The target is a segment of the WD repeat-containing and planar cell polarity effector protein fritz homolog, from Euteleosteomorpha.

Target sequence: ALSGGQLGPGELLQQRLRCGQVDQALGILGAMEWSTMGTECYRALTSVTDYLLRLELDQTREAQLEAALGVFYVPPRPLSDSVVLEYRGPISKYARRFFHHLLRHQRFEKAFLLAVDIGARDLFMV

The site lies mainly toward the segment's C-terminal end. Its helices present hydrophobic residues, including Phe99, Leu103, Phe108, Phe112, Leu113, Val116 and Phe124, alongside the charged Glu109, Asp117 and Arg121. Loops contribute Gly119, Ala120, Met125 and Val126.

The binder is a helical minibinder of 92 residues that meets this surface chiefly through helices 3 and 4.

Starting sequence: LAEWFLREIAKLIRKMAKKYRENYDLFIEAADKIDRAEGLDEAFDAMIDFFRRLRRKMSAADYQDVVREAGKIFQKYIEKLRESGEYEDDLD

Structure prediction before any mutation:
Amino acid sequence: ALSGGQLGPGELLQQRLRCGQVDQALGILGAMEWSTMGTECYRALTSVTDYLLRLELDQTREAQLEAALGVFYVPPRPLSDSVVLEYRGPISKYARRFFHHLLRHQRFEKAFLLAVDIGARDLFMV
Amino acid sequence: LAEWFLREIAKLIRKMAKKYRENYDLFIEAADKIDRAEGLDEAFDAMIDFFRRLRRKMSAADYQDVVREAGKIFQKYIEKLRESGEYEDDLD
């Protein structure tokens, strides 16, 4: 039996992923605050994206990946410059995995959008 | 092939400027920047900046229309790269 402590949002998100509850995990991620919990937000984002990228993608999982990456790339309120500078590099690895998956599955419109959203001109010069 | 892609994108942007006249100047400015760029890096940056600005200025449906047409050109670009042997599939 566990001692009576409260789970943080990062721990709750991991629990939702273990149960396959991706939409609930995305809800937690969207509510997390990067300015105070940057490391936890980064871990949460990469956990969701990695989980989805290891599965066979369908329309639902592609939308979930777009939503997850959008927390960083198209946030409703801009992230601070320091957060972007610290996490853009590591997060871009997951965005590139998604991009190449989209190309393999002939999802050219979505791949074009992804490359635009992450601002990576090198993806266009494959 | 990258030059071909960027030329086709600029042509599309000019064509769609006539369809989306509220943003006509934005479209023409972007097409001009792409056409007059002094290298591939500058041209791709101009294209990316255009779509990111456009997303903020159009309805989701109108933006999706422009993106769909750009995606068709992007598809042809990738197909040409695959046919030429310049594009490798990702390692799994």
């Amino acid at each position: 039996a566990l001692s009576g402590g409260q789970l943080g949002p990062g721990e709750l998100l991991q629990q939702r992923l273990r149960c396959g509850q991706v939409d609930q995990a995305l809800g937690i991620l969207g509510a997390m605050e990067w300015s105070t919990m940057g490391t936890e937000c980064y871990r949460a984002l990469t956990s969701v994206t990695d989980y989805l990228l290891r599965l066979e993608l369908d329309q639902t999982r592609e939308a979930q990946l777009e939503a997850a990456l959008g927390v960083f790339y198209v946030p409703p309120r801009p992230l601070s410059d320091s957060v972007v500078l610290e996490y853009r590099g590591p997060i871009s690895k997951y965005a590139r995995r998604f991009f190449h998956h989209l190309l393999r599955h002939q999802r050219f419109e979505k791949a074009f959008l992804l490359a635009v959203d992450i601002g990576a001109r090198d993806l266009f010069m494959v | 092939l990258a030059e071909w892609f960027l030329r086709e994108i600029a042509k599309l942007i000019r064509k769609m400027a006539k369809k989306y006249r509220e943003n006509y100047d934005l479209f023409i400015e972007a097409a001009d920047k792409i056409d007059r760029a002094e290298g591939l890096d500058e041209a791709f940056d101009a294209m990316i900046d255009f779509f990111r600005r456009l997303r903020r200025k159009m309805s989701a449906a109108d933006y999706q229309d422009v993106v769909r047409e750009a995606g068709k050109i992007f598809q042809k670009y990738i197909e040409k790269l695959r046919e030429s042997g310049e594009y490798e599939d990702d390692l799994d």

Each round makes substitutions in the incumbent, the best design so far, and is compared with it. All structures and effects on binding come from computed models of the complex, not from measurement.

## Round 1

L40I with Y77F is predicted to leave binding about unchanged. In binder helix 3, Leu40 rests against target Met125, a contact isoleucine does not hold. In helix 4, Tyr77 hydrogen-bonds to the backbone of target Phe124, whereas phenylalanine, lacking the hydroxyl, only grazes that residue. Neither interaction appears essential, and the starting design remains the incumbent.

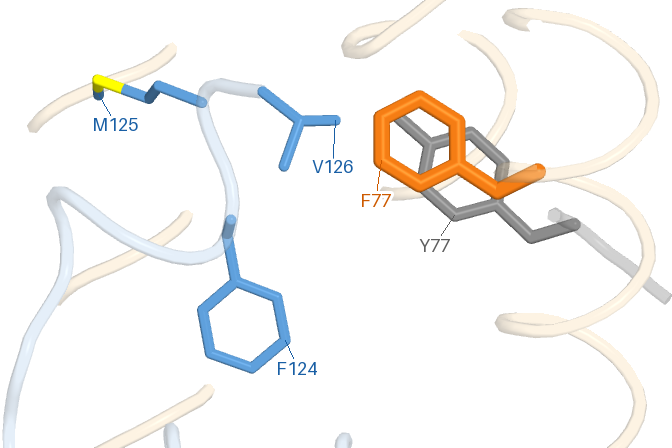
Y77F near target Phe124, Met125 and Val126, with the old side chain in gray, the new one in orange and target residues in blue. Only one of the repeated predictions is pictured each time, with dashes for its possible hydrogen bonds; a bond that most other predictions lack is treated as absent in the text.

## Round 2

The pair D45R and V67I is computed to be neutral. Binder Asp45, in helix 3, gives up a salt bridge with target Arg121 and places a positive charge near it instead. In helix 4, the larger Ile67 keeps valine's contact with target Leu113 and also reaches Phe112. Either the effects offset each other or both are small. The incumbent stays.

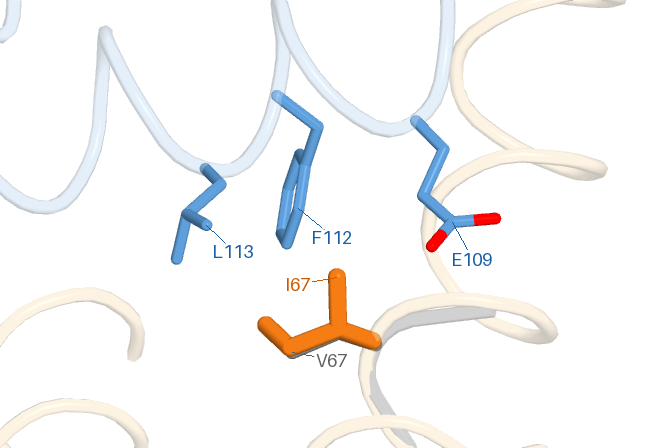
V67I with target Glu109, Phe112 and Leu113.

## Round 3

A2Q and D92N together are predicted to improve binding. Binder Ala2, in helix 1, has no lasting target contact, and the longer glutamine just brushes target Phe124 and Met125. The binder's terminal residue 92 makes no stable contact in either form. So little contact hardly explains the gain, but both substitutions enter the new incumbent.

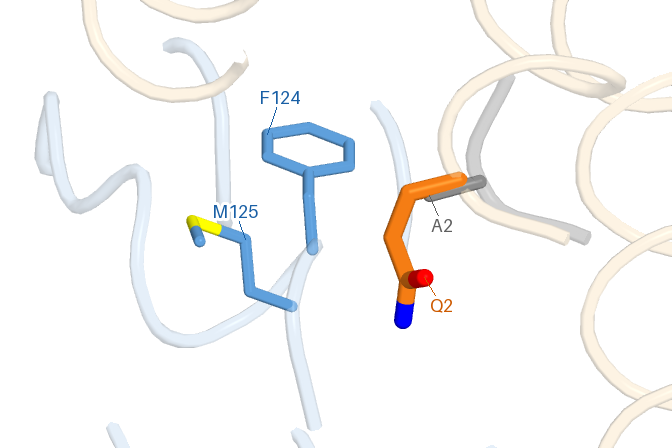
A2Q beside target Phe124 and Met125.

## Round 4

Combining M47N with R55E, both in helix 3, is predicted to be harmless. Binder Met47 lies against target Phe112 and Phe124, which the shorter, polar asparagine scarcely reaches. Glu55 replaces arginine's salt bridge to target Asp117 with a nearby like charge. The contacts do not explain why these losses are tolerated. Neither substitution is kept.

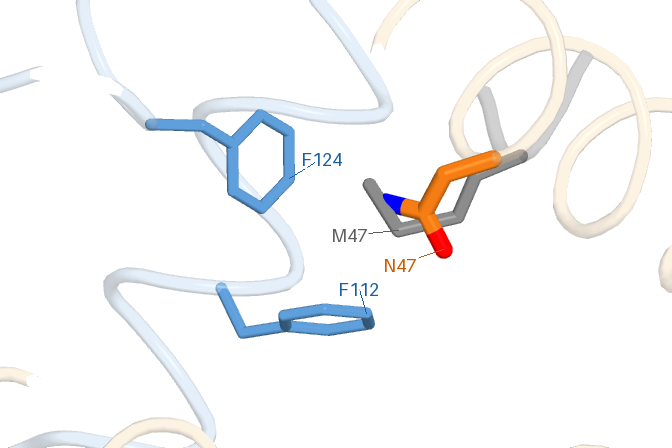
M47N with target Phe112 and Phe124.

## Round 5

The set L40F, V67L, R82E and L91P is computed to be unfavorable. Binder residue 40 moves from target Met125 to Arg121, and Leu67 adds Phe112 to its Leu113 contact. Glu82, in helix 4, loses arginine's hydrogen bonds to target Gln106 and the Leu103 backbone, while Pro91, in the binder's tail, loses contact with target His100.

Binder Phe44, Asp45 and Met47 also shed some packing. The cost may be spread across these changes, and the set is discarded.

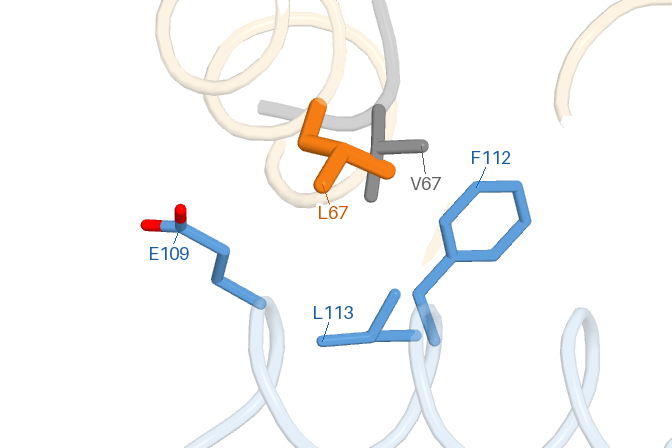
V67L with target Glu109, Phe112 and Leu113.

## Round 6

R52Q with D89P is predicted to be helpful. Binder Arg52, in helix 3, hydrogen-bonds to the backbone of target Val116 and Asp117, and glutamine keeps only the Val116 bond. In the tail, Pro89 loses aspartate's faint contact with target Arg104, and binder Tyr87 leaves target His100. Proline might restrain the tail, but the contacts offer no clear reason for the gain. This design becomes the incumbent.

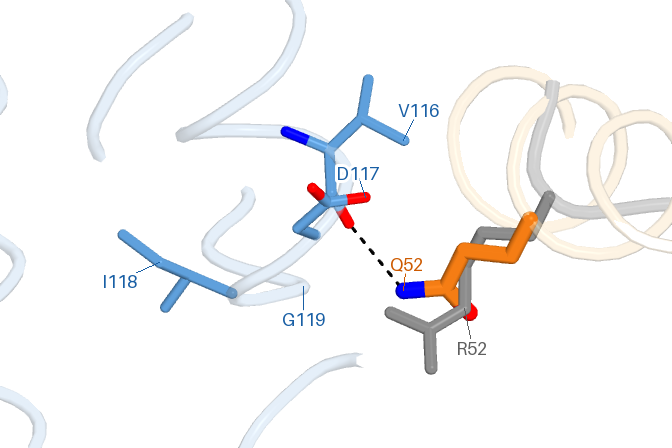
R52Q alongside target Val116, Asp117, Ile118 and Gly119.

## Round 7

I48W and L91F are predicted to impair binding severely. Binder Ile48, in helix 3, fits against target Gly119, Arg121 and Phe124, and tryptophan extends to Ala115 and Val116 as well. Phe91 keeps leucine's contact with target His100.

Meanwhile, binder Asp45 loses its salt bridge, Phe44 loses target Met125, and Met47 loses Phe124. The bulky indole plausibly pushes its neighbors out of place, so touching more of the target need not mean fitting better. The pair is dropped.

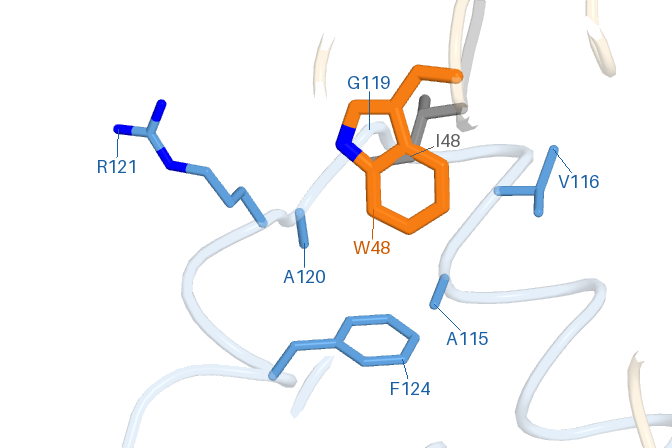
I48W among target Ala115, Val116, Gly119, Arg121 and Phe124.

## Round 8

For L40F with F44G, the computed effect is neutral. Binder Phe44 covers target Arg121, Phe124 and Met125, and glycine gives up nearly all of this. Phe40, one helical turn away, now covers those same residues, where leucine reached only Met125. One ring apparently stands in for the other. The incumbent is retained.

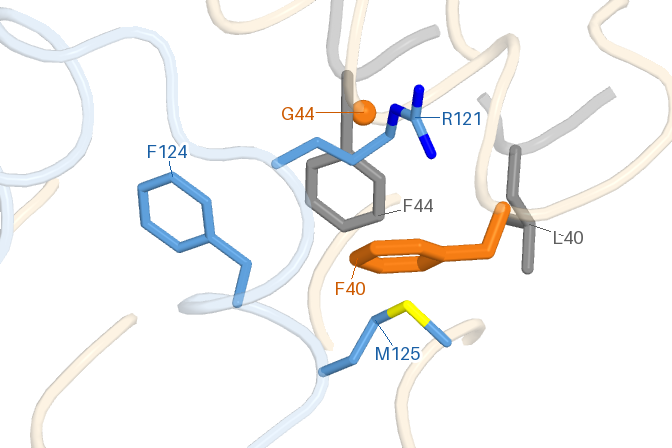
L40F and F44G with target Arg121, Phe124 and Met125.

## Round 9

R82G plus E86Y makes little predicted difference. In this incumbent, binder Arg82 only skims target Leu103, Gln106 and Phe108, and Glu86 only skims Val126. Neither replacement holds a contact, suggesting that this end of helix 4 contributes little. Neither is carried forward.

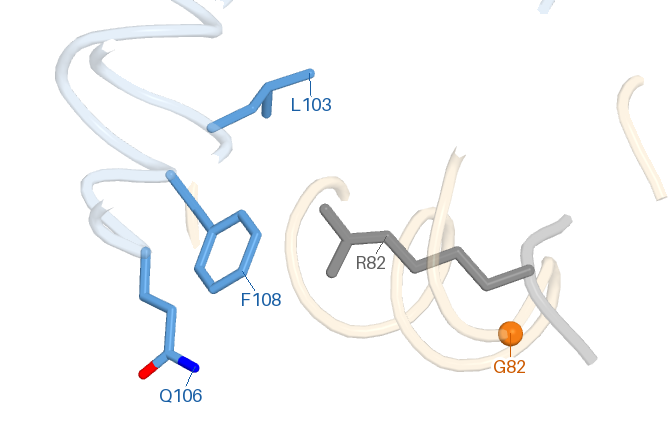
R82G near target Leu103, Gln106 and Phe108.

## Round 10

L40F with I78L is predicted to be harmless, though no better. With binder Phe44 present, Phe40 hardly reaches target Met125. In helix 4, Leu78 adds target Leu103 to isoleucine's Phe108 contact, but binder Phe74 loses both. Packing seems to be redistributed between neighbors, and the incumbent stands.

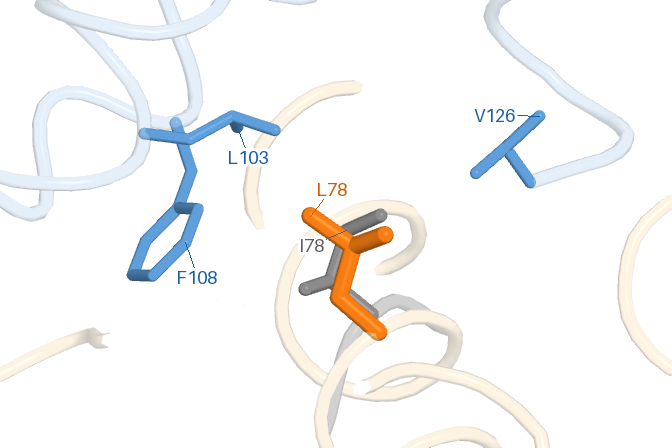
I78L with target Leu103, Phe108 and Val126.

## Round 11

Together, D41A, Y63F, L81A and D90E are computed to be favorable. Binder Ala41, in helix 3, still touches target Arg121 but forfeits the salt bridge. In helix 4, Phe63 preserves tyrosine's contact with target Leu113, and residue 81 remains marginal at Val126. Tail residue 90 has no stable contact before or after.

Elsewhere, binder Gln2 settles against target Met125 and Tyr77 against Val126, while Phe5 leaves Phe112. Smaller side chains may let the end of the target nestle closer, though no substitution can be credited alone. All four join the incumbent.

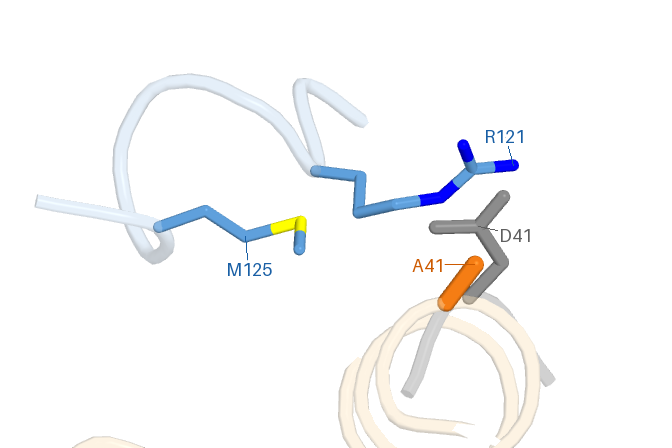
D41A beside target Arg121 and Met125.

## Round 12

F44L, M47L, I48S and R82I are predicted to be harmful as a group. Binder Leu44 trades target Met125 for Ala120, and Leu47 keeps Phe112 but loses Phe124. Ser48 abandons isoleucine's contacts, instead touching target Val116 and hydrogen-bonding to the Ala120 backbone. Ile82 loses the bond this incumbent makes to the target's Leu103 backbone.

New hydrogen bonds, including some elsewhere, probably fail to repay the thinner hydrophobic cover around target Phe124. The incumbent is unchanged.

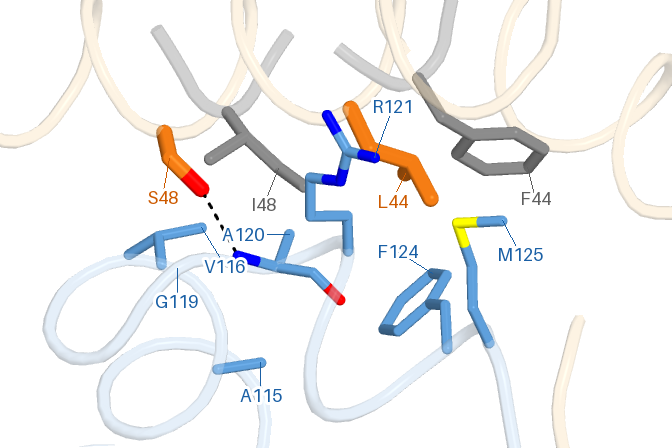
I48S and F44L with target Val116, Ala120, Arg121, Phe124 and Met125.

## Round 13

F51R with Q75S is computed to be strongly unfavorable. In the incumbent, Phe51 of helix 3 lies on target Phe112 and Val116, and Gln75 of helix 4 on Phe108. The variant cannot be placed reliably on the target, so its contacts are unknown. Putting a charge against a hydrophobic patch is the likelier cause, although shortening Gln75 may contribute. Both are rejected.

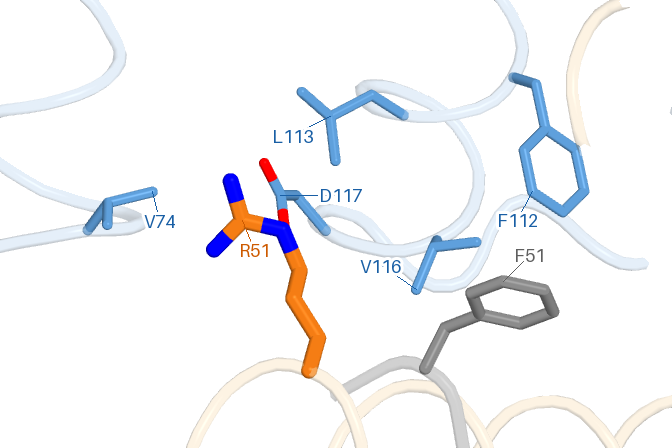
F51R with target Phe112, Leu113, Val116 and Asp117.

## Round 14

L40I and R82V leave predicted binding much as it was. Binder residue 40 only grazes target Met125 with either side chain, and Val82 cannot supply arginine's hydrogen bond to the target's Leu103 backbone. Both positions again look peripheral, and the incumbent holds.

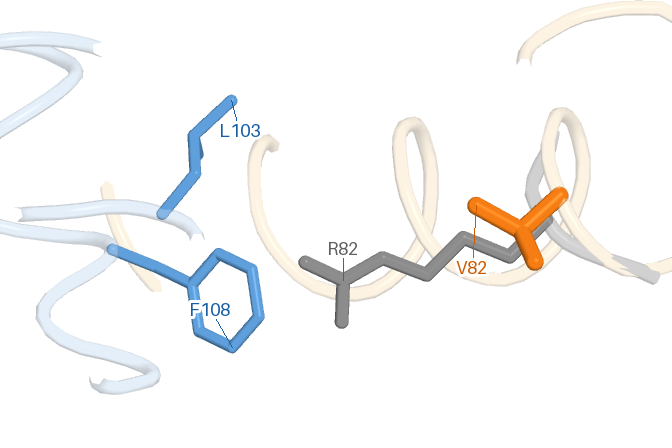
R82V near target Leu103 and Phe108.

## Round 15

The combination A41L, Q64V, F74M and Y77W is predicted to impair binding greatly. Binder Leu41 adds target Met125 to its Arg121 contact, and residue 64 stays marginal at Glu109. Phe74, in helix 4, sits among target Phe99, Leu103, Phe108, Ala111, Phe112 and Phe124; methionine keeps all but Leu103. Trp77 retains target Phe124 but loses its backbone hydrogen bond and the Val126 contact.

That bond seemed dispensable in round 1, so likelier causes are losing a rigid ring at 74 or adding bulk at 41 and 77. The set is not adopted.

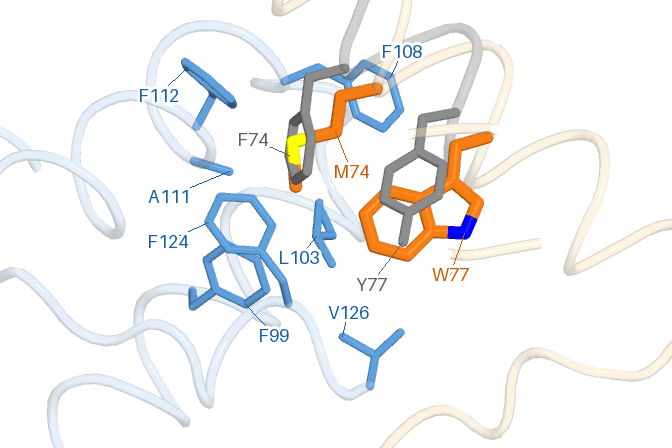
F74M and Y77W with target Phe99, Leu103, Phe108, Phe112, Phe124 and Val126.

## Round 16

F63I with I78L is computed to be neutral. Binder Ile63 loses the ring's contact with target Leu113. Leu78 spreads from target Phe108 to Leu103 and Val126, while binder Phe74 again cedes Leu103 and Phe108. Gains and losses appear to balance, and the incumbent remains.

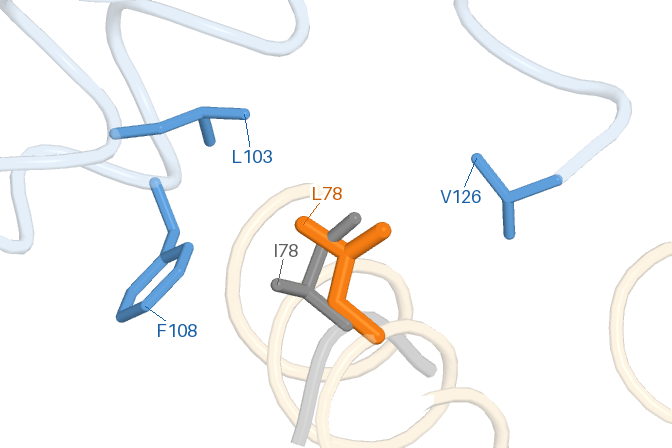
I78L among target Leu103, Phe108 and Val126.

## What the predictions favor

The best design is that of round 11, carrying A2Q, D41A, R52Q, Y63F, L81A, D89P, D90E and D92N. It is predicted to bind far better than the start, with a confidently modelled interface.

Final sequence: LQEWFLREIAKLIRKMAKKYRENYDLFIEAADKIDRAEGLAEAFDAMIDFFQRLRRKMSAADFQDVVREAGKIFQKYIEKARESGEYEPELN

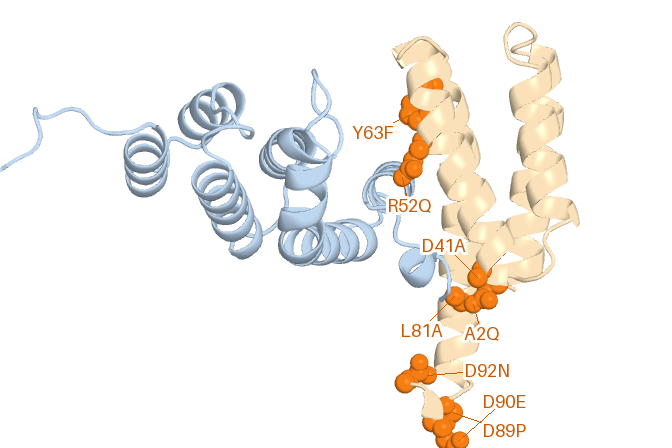
The final complex, with the target in pale blue, the binder in pale orange and side chains that differ from the start as orange spheres.

The predictions favor a closely fitted hydrophobic core, with the caution that substitutions were always tested in groups. Binder position 74 appears to want phenylalanine in the target's aromatic cluster, and position 51 a nonpolar ring over Phe112 and Val116. Position 48 suits a medium hydrophobic side chain such as isoleucine. Target Arg121, Phe124 and Met125 are well covered by a ring from binder position 44 or, in its absence, 40. Tyrosine or phenylalanine serves at 77, and aliphatic residues at 67 and 78.

The rim is more permissive. The models tolerate losing individual salt bridges and the hydrogen bonds of binder Arg82, and their gains come from peripheral changes, including glutamine at 2 and 52 and alanine at 41 and 81. They argue against a charge at 51, a very large or small polar residue at 48, and replacing the ring at 74 while crowding 41 and 77.